# Nanobody substitutions against a Providencia winged helix-turn-helix domain-containing protein

Target sequence: MTDLPTVQNLMDNIDYNEKESMILLSGNVVYNPLKRTLSREKNVVNLSENESCLLKLLLIKTNSKREVMYEIWEKRGTIVTESSYYKLVRQLRQSFKKVDSMKI

Starting nanobody, numbered sequentially along the chain: QVQLQESGGGLVMTGGSLRLSCAVSGRTSGISIMAWFRQAPGKEREFVSGMLALIELTYSADSVKDRFTISRDKTKNTVYLQMNSLKPEDTAVYYCAAREPSPSTSTTPVEFYSYWGQGTQVTVSS

Structure prediction before any mutation:
Amino acid sequence: MTDLPTVQNLMDNIDYNEKESMILLSGNVVYNPLKRTLSREKNVVNLSENESCLLKLLLIKTNSKREVMYEIWEKRGTIVTESSYYKLVRQLRQSFKKVDSMKI
Amino acid sequence: QVQLQESGGGLVMTGGSLRLSCAVSGRTSGISIMAWFRQAPGKEREFVSGMLALIELTYSADSVKDRFTISRDKTKNTVYLQMNSLKPEDTAVYYCAAREPSPSTSTTPVEFYSYWGQGTQVTVSS
């Protein structure tokens, strides 16, 4: 029992170093995986847990659509359809549009 | 190994348009991001526009976001940069770049991207 939380932490954190620095996606658009934010200058858009997980997966390793669905939902015991995947992709696109269109 | 080769640069008048092409060859299945950069004389290489390959989500630098569009033709393994409403300050060598997925996170664009083309000159005259 005492080893279970440690094993869970390792499994949850193996593909992401939680102390890694922010990722600069453009000269002024920054992704912070620890805070789950996209930012541009003073403007900050919060990403959902799943949006941040999707963006991180796309940056860290090669993925197919099937692999993304496994990592985000099925690994945690949630069975979803492709419509959940496409909805998540739309949400992430909306977050990128939001950070671009926010007032300076 | 991935090889990138830009083409389509040249001389154009202010207000004109150009489309740059980046031919992508080699083992392309591992590419996570395709991007365009540019470097003007005496300046550092700067990000222009990028695409997350799997979901084709695009994003651009503020200076070009209303004028430049990145796109891809998967059947030709070619990435494009459509440049409209060109200004003299767009004069630069334009580079195509590609990222393989990596757990390493760098704030330096040159280190963040794994493969680079040789560049193509764009000159915008008044």

All structures and binding effects described here are computed, and none is measured experimentally.

## Round 1: I55L + P101R

Binder Ile55, in CDR2, rests against target Leu58 and Val89, and its backbone hydrogen-bonds to Arg93. Binder Pro101, in CDR3, contacts target Ile60, Lys61 and Thr62. Introducing I55L + P101R gives a large decline in predicted binding. No reliable pose emerges. Either shifted branching at 55 or a long, charged side chain at 101 could spoil the fit.

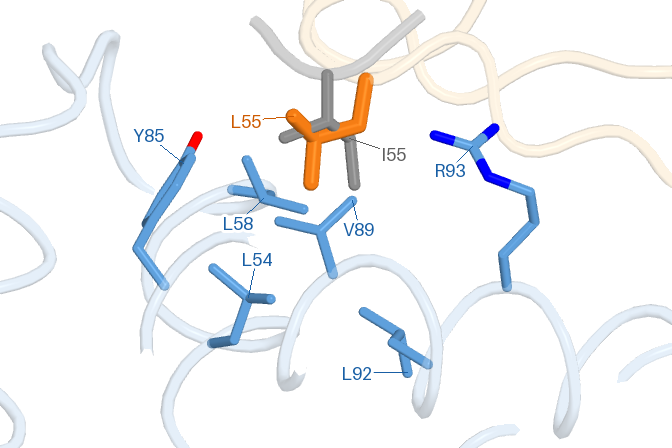
I55L near target Leu58, Val89 and Arg93, with the old side chain gray, the new one orange and target residues blue. Here and below, any dashes link polar atoms that lie close in one sampled model; the description keeps to bonds found in a majority of the models.

## Round 2: R99W + S102W

In CDR3, Arg99 hydrogen-bonds to the backbone of target Leu59, and Ser102 makes backbone-to-backbone bonds with Leu59 and Ile60. By the model's reckoning, the variant is a far weaker binder than the baseline. Its placement is uncertain, perhaps because bulky indole rings obstruct the close approach of the backbones.

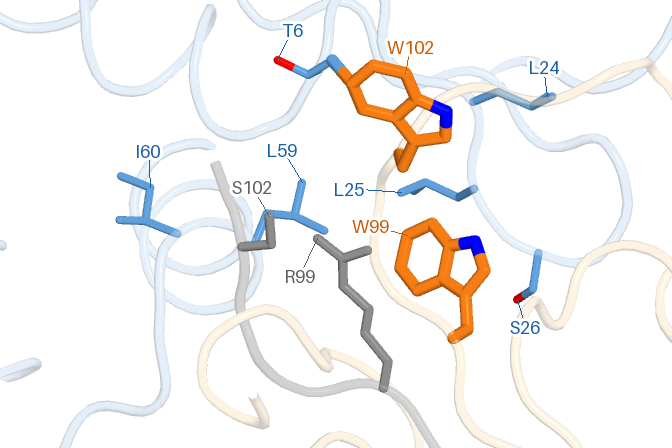
R99W + S102W with target Leu24, Leu59 and Ile60.

## Round 3: I55P

The binder is changed by I55P alone, replacing the side chain that meets target Leu58 and Val89. Severe impairment of predicted binding follows. No dependable complex is obtained. Proline probably both distorts CDR2 and fails to fill the hydrophobic site.

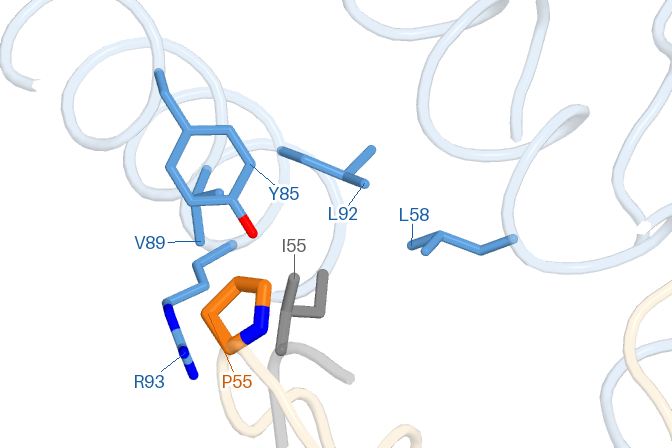
I55P laid onto the baseline pose, near target Leu58, Val89 and Arg93.

## Round 4: T105S

Thr105, in CDR3, leans on target Ile23. Introducing T105S gives essentially no shift in predicted binding, and the baseline stands. Ser105 instead hydrogen-bonds to the backbone of target Glu20, while binder Ser60 gains a backbone bond to Arg40. These polar contacts may offset the lost packing.

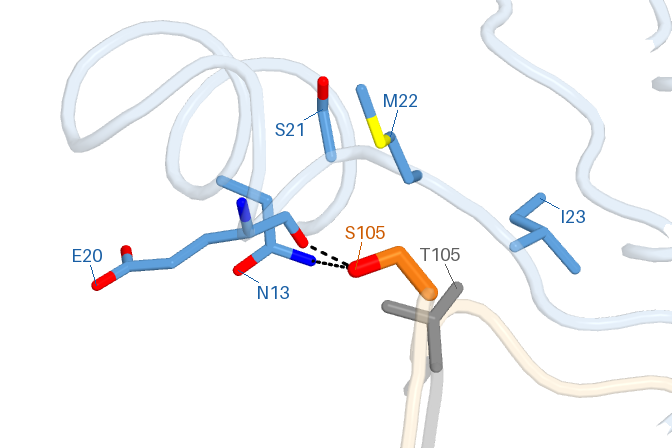
T105S beside target Glu20 and Ile23.

## Round 5: G30T + L57M + P101Y

Gly30, in CDR1, grazes target Thr62. Leu57, in CDR2, sits against target Leu92, Arg93 and Phe96, and Pro101 against Ile60 through Thr62. The model rates the variant a weaker binder than the baseline. Thr30 and Met57 keep their predecessors' partners, and Tyr101 additionally reaches target Leu58 and Leu59, but the Arg99 hydrogen bond disappears. Wider contact may not compensate for losing proline's rigidity, although no substitution is isolated.

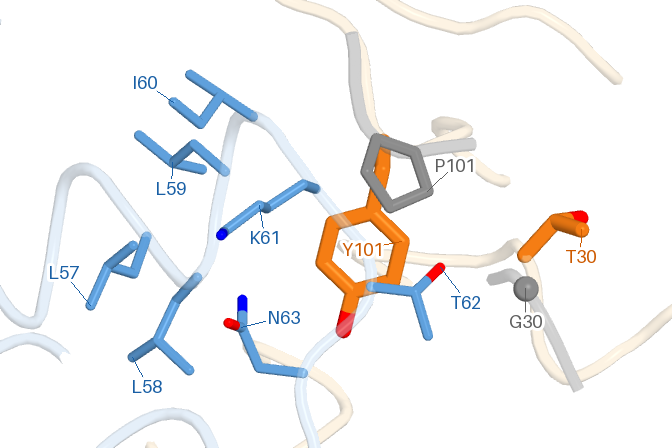
G30T and P101Y along target Leu58 through Thr62.

## Round 6: L52R + Y59H

In CDR2, Leu52 lies at the fringe of target Leu55, Leu58 and Leu59, while Tyr59 contacts Leu25 and Phe96. The binder is changed by L52R + Y59H, and predicted binding is heavily impaired. The model cannot settle on a pose. A charge beside leucines and a smaller, more polar ring both plausibly suit this greasy surface poorly.

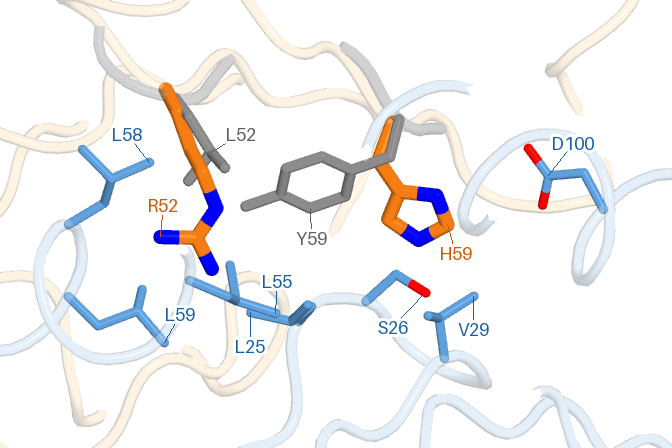
L52R + Y59H laid onto the baseline pose, near target Leu25, Leu55, Leu58 and Leu59.

## Round 7: S29E + S32A + S104A

In CDR1, Ser29 brushes target Thr62 and Ser32 brushes Leu58. Ser104, in CDR3, has no persistent partner. Introducing these substitutions improves predicted binding, and the variant becomes the baseline. The new residues remain peripheral. Elsewhere, binder Thr105 bonds to the backbone of target Glu20 and binder Pro109 meets Leu24 and Ser26, suggesting an indirect effect on loop position. The Arg99 bond is lost, so it appears dispensable.

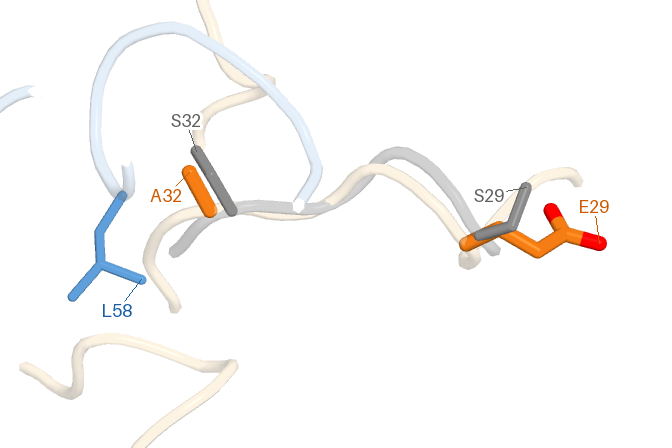
S29E + S32A with target Leu58.

## Round 8: T107F

Thr107, in CDR3, only skims target Leu24. By the model's reckoning, T107F binds about as well as the baseline, which is retained. The ring makes only glancing contact with target Glu20 and Leu24. Binder Ile31 gains a backbone bond to Asn63 and Ala104 meets Ile23, but the Thr105 bond to Glu20 and Phe112 packing on Leu25 vanish. Gains and losses may cancel.

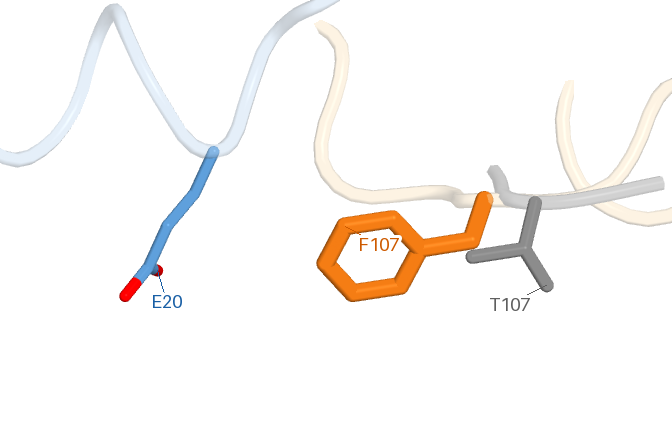
T107F near target Glu20.

## Round 9: S102T + P103N

Ser102 pairs its backbone with target Leu59 and Ile60, and Pro103 lightly contacts Ile60. With the binder changed by S102T + P103N, predicted binding is enhanced, and both substitutions are carried forward. Thr102 keeps only the Leu59 bond, and Asn103 stays marginal. Binder Lys65 gains packing against target Asp100, while binder Phe112 leaves Ile23 and Leu25. These contacts do not readily explain the gain.

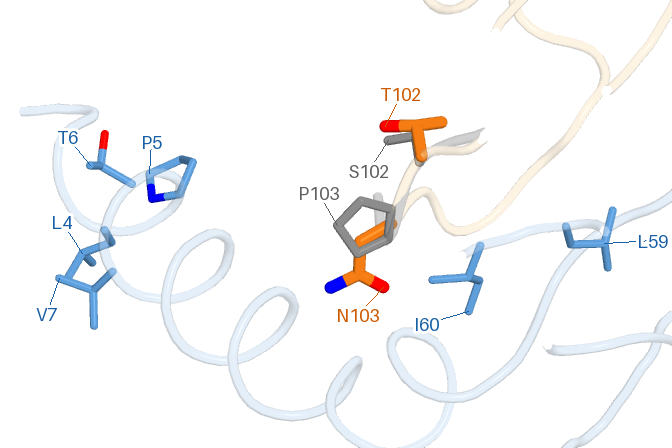
S102T + P103N beside target Leu59 and Ile60.

## Round 10: L54V + I55N + R99M

Binder Leu54, in CDR2, contacts target Leu58, Asn63 and Ser64. Ile55 occupies its site at Leu58 and Val89, and Arg99 now only grazes Leu59. Introducing the substitutions gives a steep decline in predicted binding. No credible pose remains. Shortening one hydrophobic side chain and making its neighbour polar probably undermines CDR2 packing, though individual effects are unresolved.

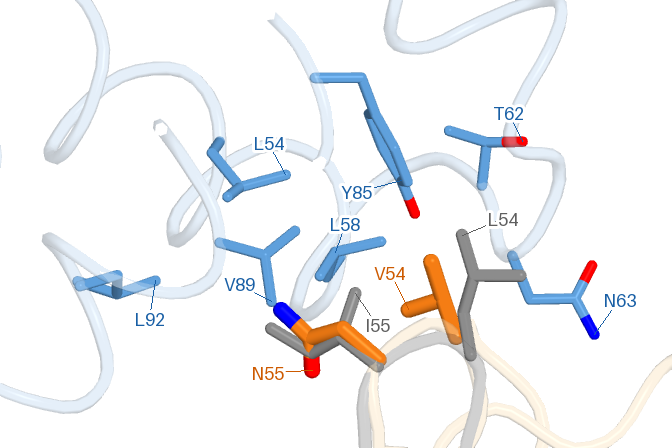
L54V and I55N laid onto the baseline pose, near target Leu58, Asn63 and Val89.

## Round 11: T58F + T108Q

Thr58, in CDR2, is at the edge of target Phe96, and Thr108, in CDR3, rests on Ser26. The model judges the variant a weaker binder than the baseline. Phe58 finds no lasting partner, Gln108 merely brushes target Leu24, and binder Lys65 stops packing against Asp100. The larger side chains appear to give up contact without replacing it.

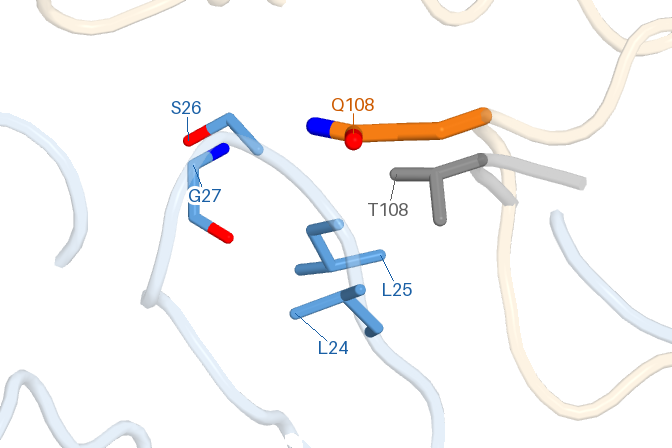
T108Q near target Leu24 and Ser26.

## Round 12: I55T + T105G

Ile55 contacts target Leu58 and Val89, while Thr105 now lies against Glu20 and pairs its backbone with Leu24. The binder is changed by I55T + T105G, and predicted binding is greatly impaired. The pose is unresolved. Threonine keeps isoleucine's branching but is smaller and polar, a likely mismatch here, and glycine may also loosen CDR3.

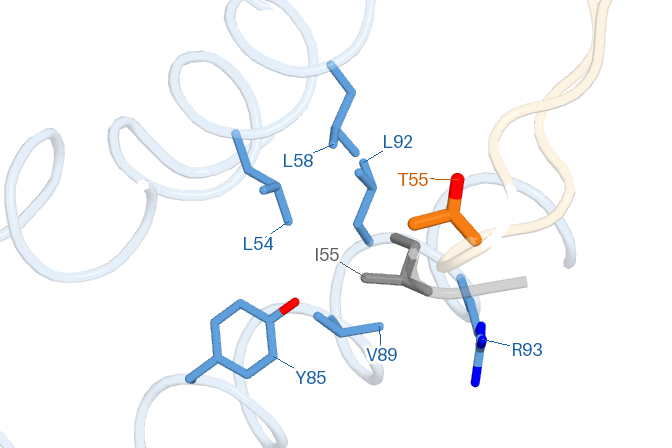
I55T near target Leu58, Val89 and Arg93.

## Round 13: P109S

Pro109, in CDR3, has no stable target contact in the current baseline. Introducing P109S improves predicted binding, and the substitution is kept. Ser109 also lacks a partner, but binder Thr102 regains the backbone bond to target Ile60, while binder Lys65 loses its packing with Asp100. Removing the ring may let CDR3 settle more favorably.

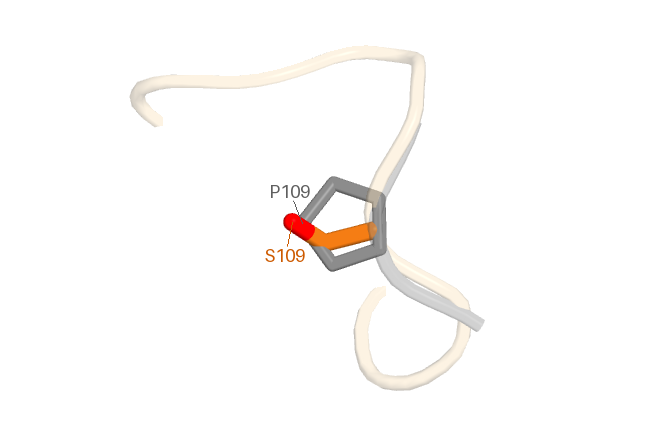
P109S, with no target residue close enough to be drawn.

## Round 14: T105I

Thr105 contacts target Glu20 and shares a backbone bond with Leu24. By the model's reckoning, T105I is about as good a binder as the baseline, which stands. Ile105 preserves the backbone bond but not the Glu20 contact. Binder Asn103 gains packing on Ile60, and Tyr59 loses it on Ser26. Extra hydrophobicity seems to offer little beside this largely polar target loop.

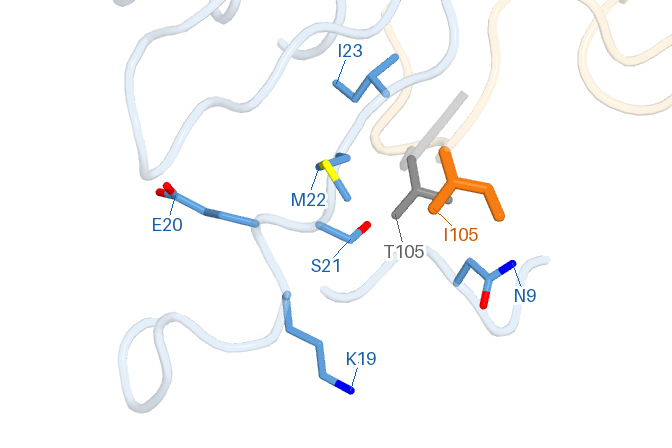
T105I alongside target Lys19 through Ile23.

## Round 15: P101I

The binder is changed by P101I, replacing the ring seated against target Ile60, Lys61 and Thr62. Marked impairment of predicted binding follows. Ile101 reaches only Lys61. Binder Glu29 and Ile31 lose backbone bonds to target Asn63, and binder Leu54 loses contact with target Lys65. Proline's compact, rigid shape probably helps seat the neighbouring loops, consistent with the earlier arginine and tyrosine variants.

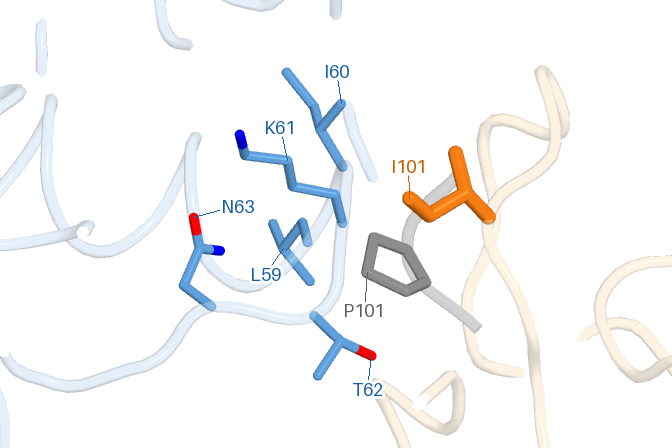
P101I near target Ile60, Lys61, Thr62 and Asn63.

## Round 16: M34F + T105D

Met34, in CDR1, makes no sustained target contact, and Thr105 meets target Glu20 and the Leu24 backbone. Introducing M34F + T105D improves predicted binding, and both are retained. Asp105 keeps the backbone bond, forms a salt bridge with target Lys19 and hydrogen-bonds to Ser21. Binder Asn103 also bonds to Lys19, and binder Lys65 packs against Asp100 again, while Tyr59 leaves Ser26. Charge complementarity is a plausible cause, but Phe34, though without a target partner, could contribute indirectly.

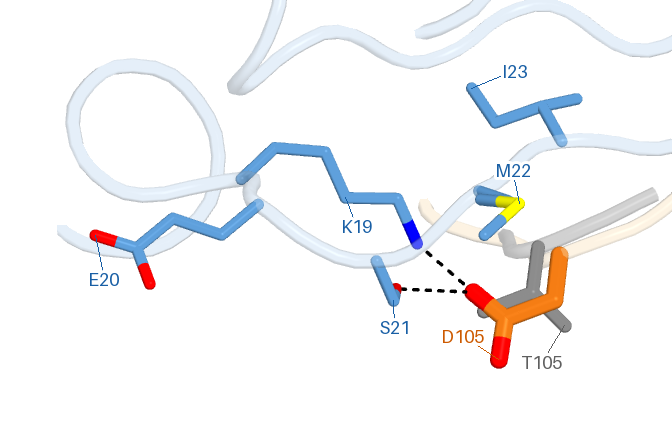
T105D beside target Lys19 and Ser21.

## The resulting design

The best design carries S29E + S32A + M34F + S102T + P103N + S104A + T105D + P109S. It is predicted to bind far better than the starting nanobody, with a confidently modelled interface.

Final sequence: QVQLQESGGGLVMTGGSLRLSCAVSGRTEGIAIFAWFRQAPGKEREFVSGMLALIELTYSADSVKDRFTISRDKTKNTVYLQMNSLKPEDTAVYYCAAREPTNADSTTSVEFYSYWGQGTQVTVSS

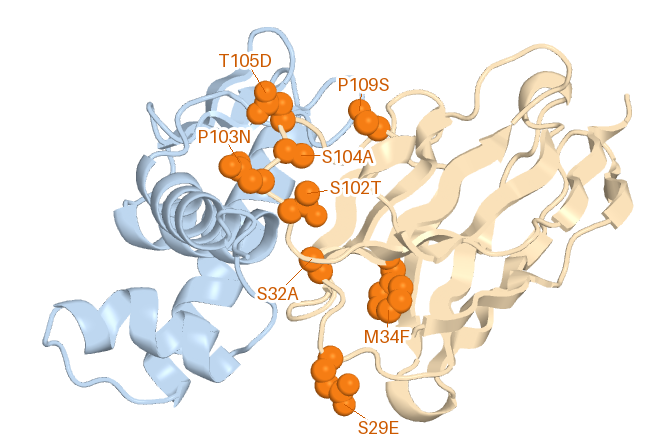
The whole final complex, with the target pale blue, the binder pale orange and side chains that differ from the start as orange spheres.

## What the predictions favor

The predictions favor a hydrophobic CDR2, with binder Leu54 and Ile55 against target Leu58, Ile55 also reaching Val89, Leu57 against Leu92, Arg93 and Phe96, and Tyr59 against Leu25. In the framework, binder Phe47 meets target Ser26 and Asp62 forms a salt bridge with Arg40, although neither is varied here.

In CDR3, they favor proline at 101 and a small residue at 102 whose backbone can pair with target Leu59. Binder Asp105 and Asn103 suit the polar patch around target Lys19, while Thr107 bonds to the Leu24 and Leu25 backbone and Thr108 rests on Ser26. Serine is preferred to proline at 109, even without direct contact.

Replacing Ile55 or Pro101 is best avoided: every variant doing so is predicted to bind worse, including a single substitution at each. Tryptophans at 99 and 102, added charge or polarity in hydrophobic CDR2, and larger residues at 58 and 108 also look unfavorable, though only combinations are tested. Added hydrophobic bulk at 105 or 107 brings no predicted gain.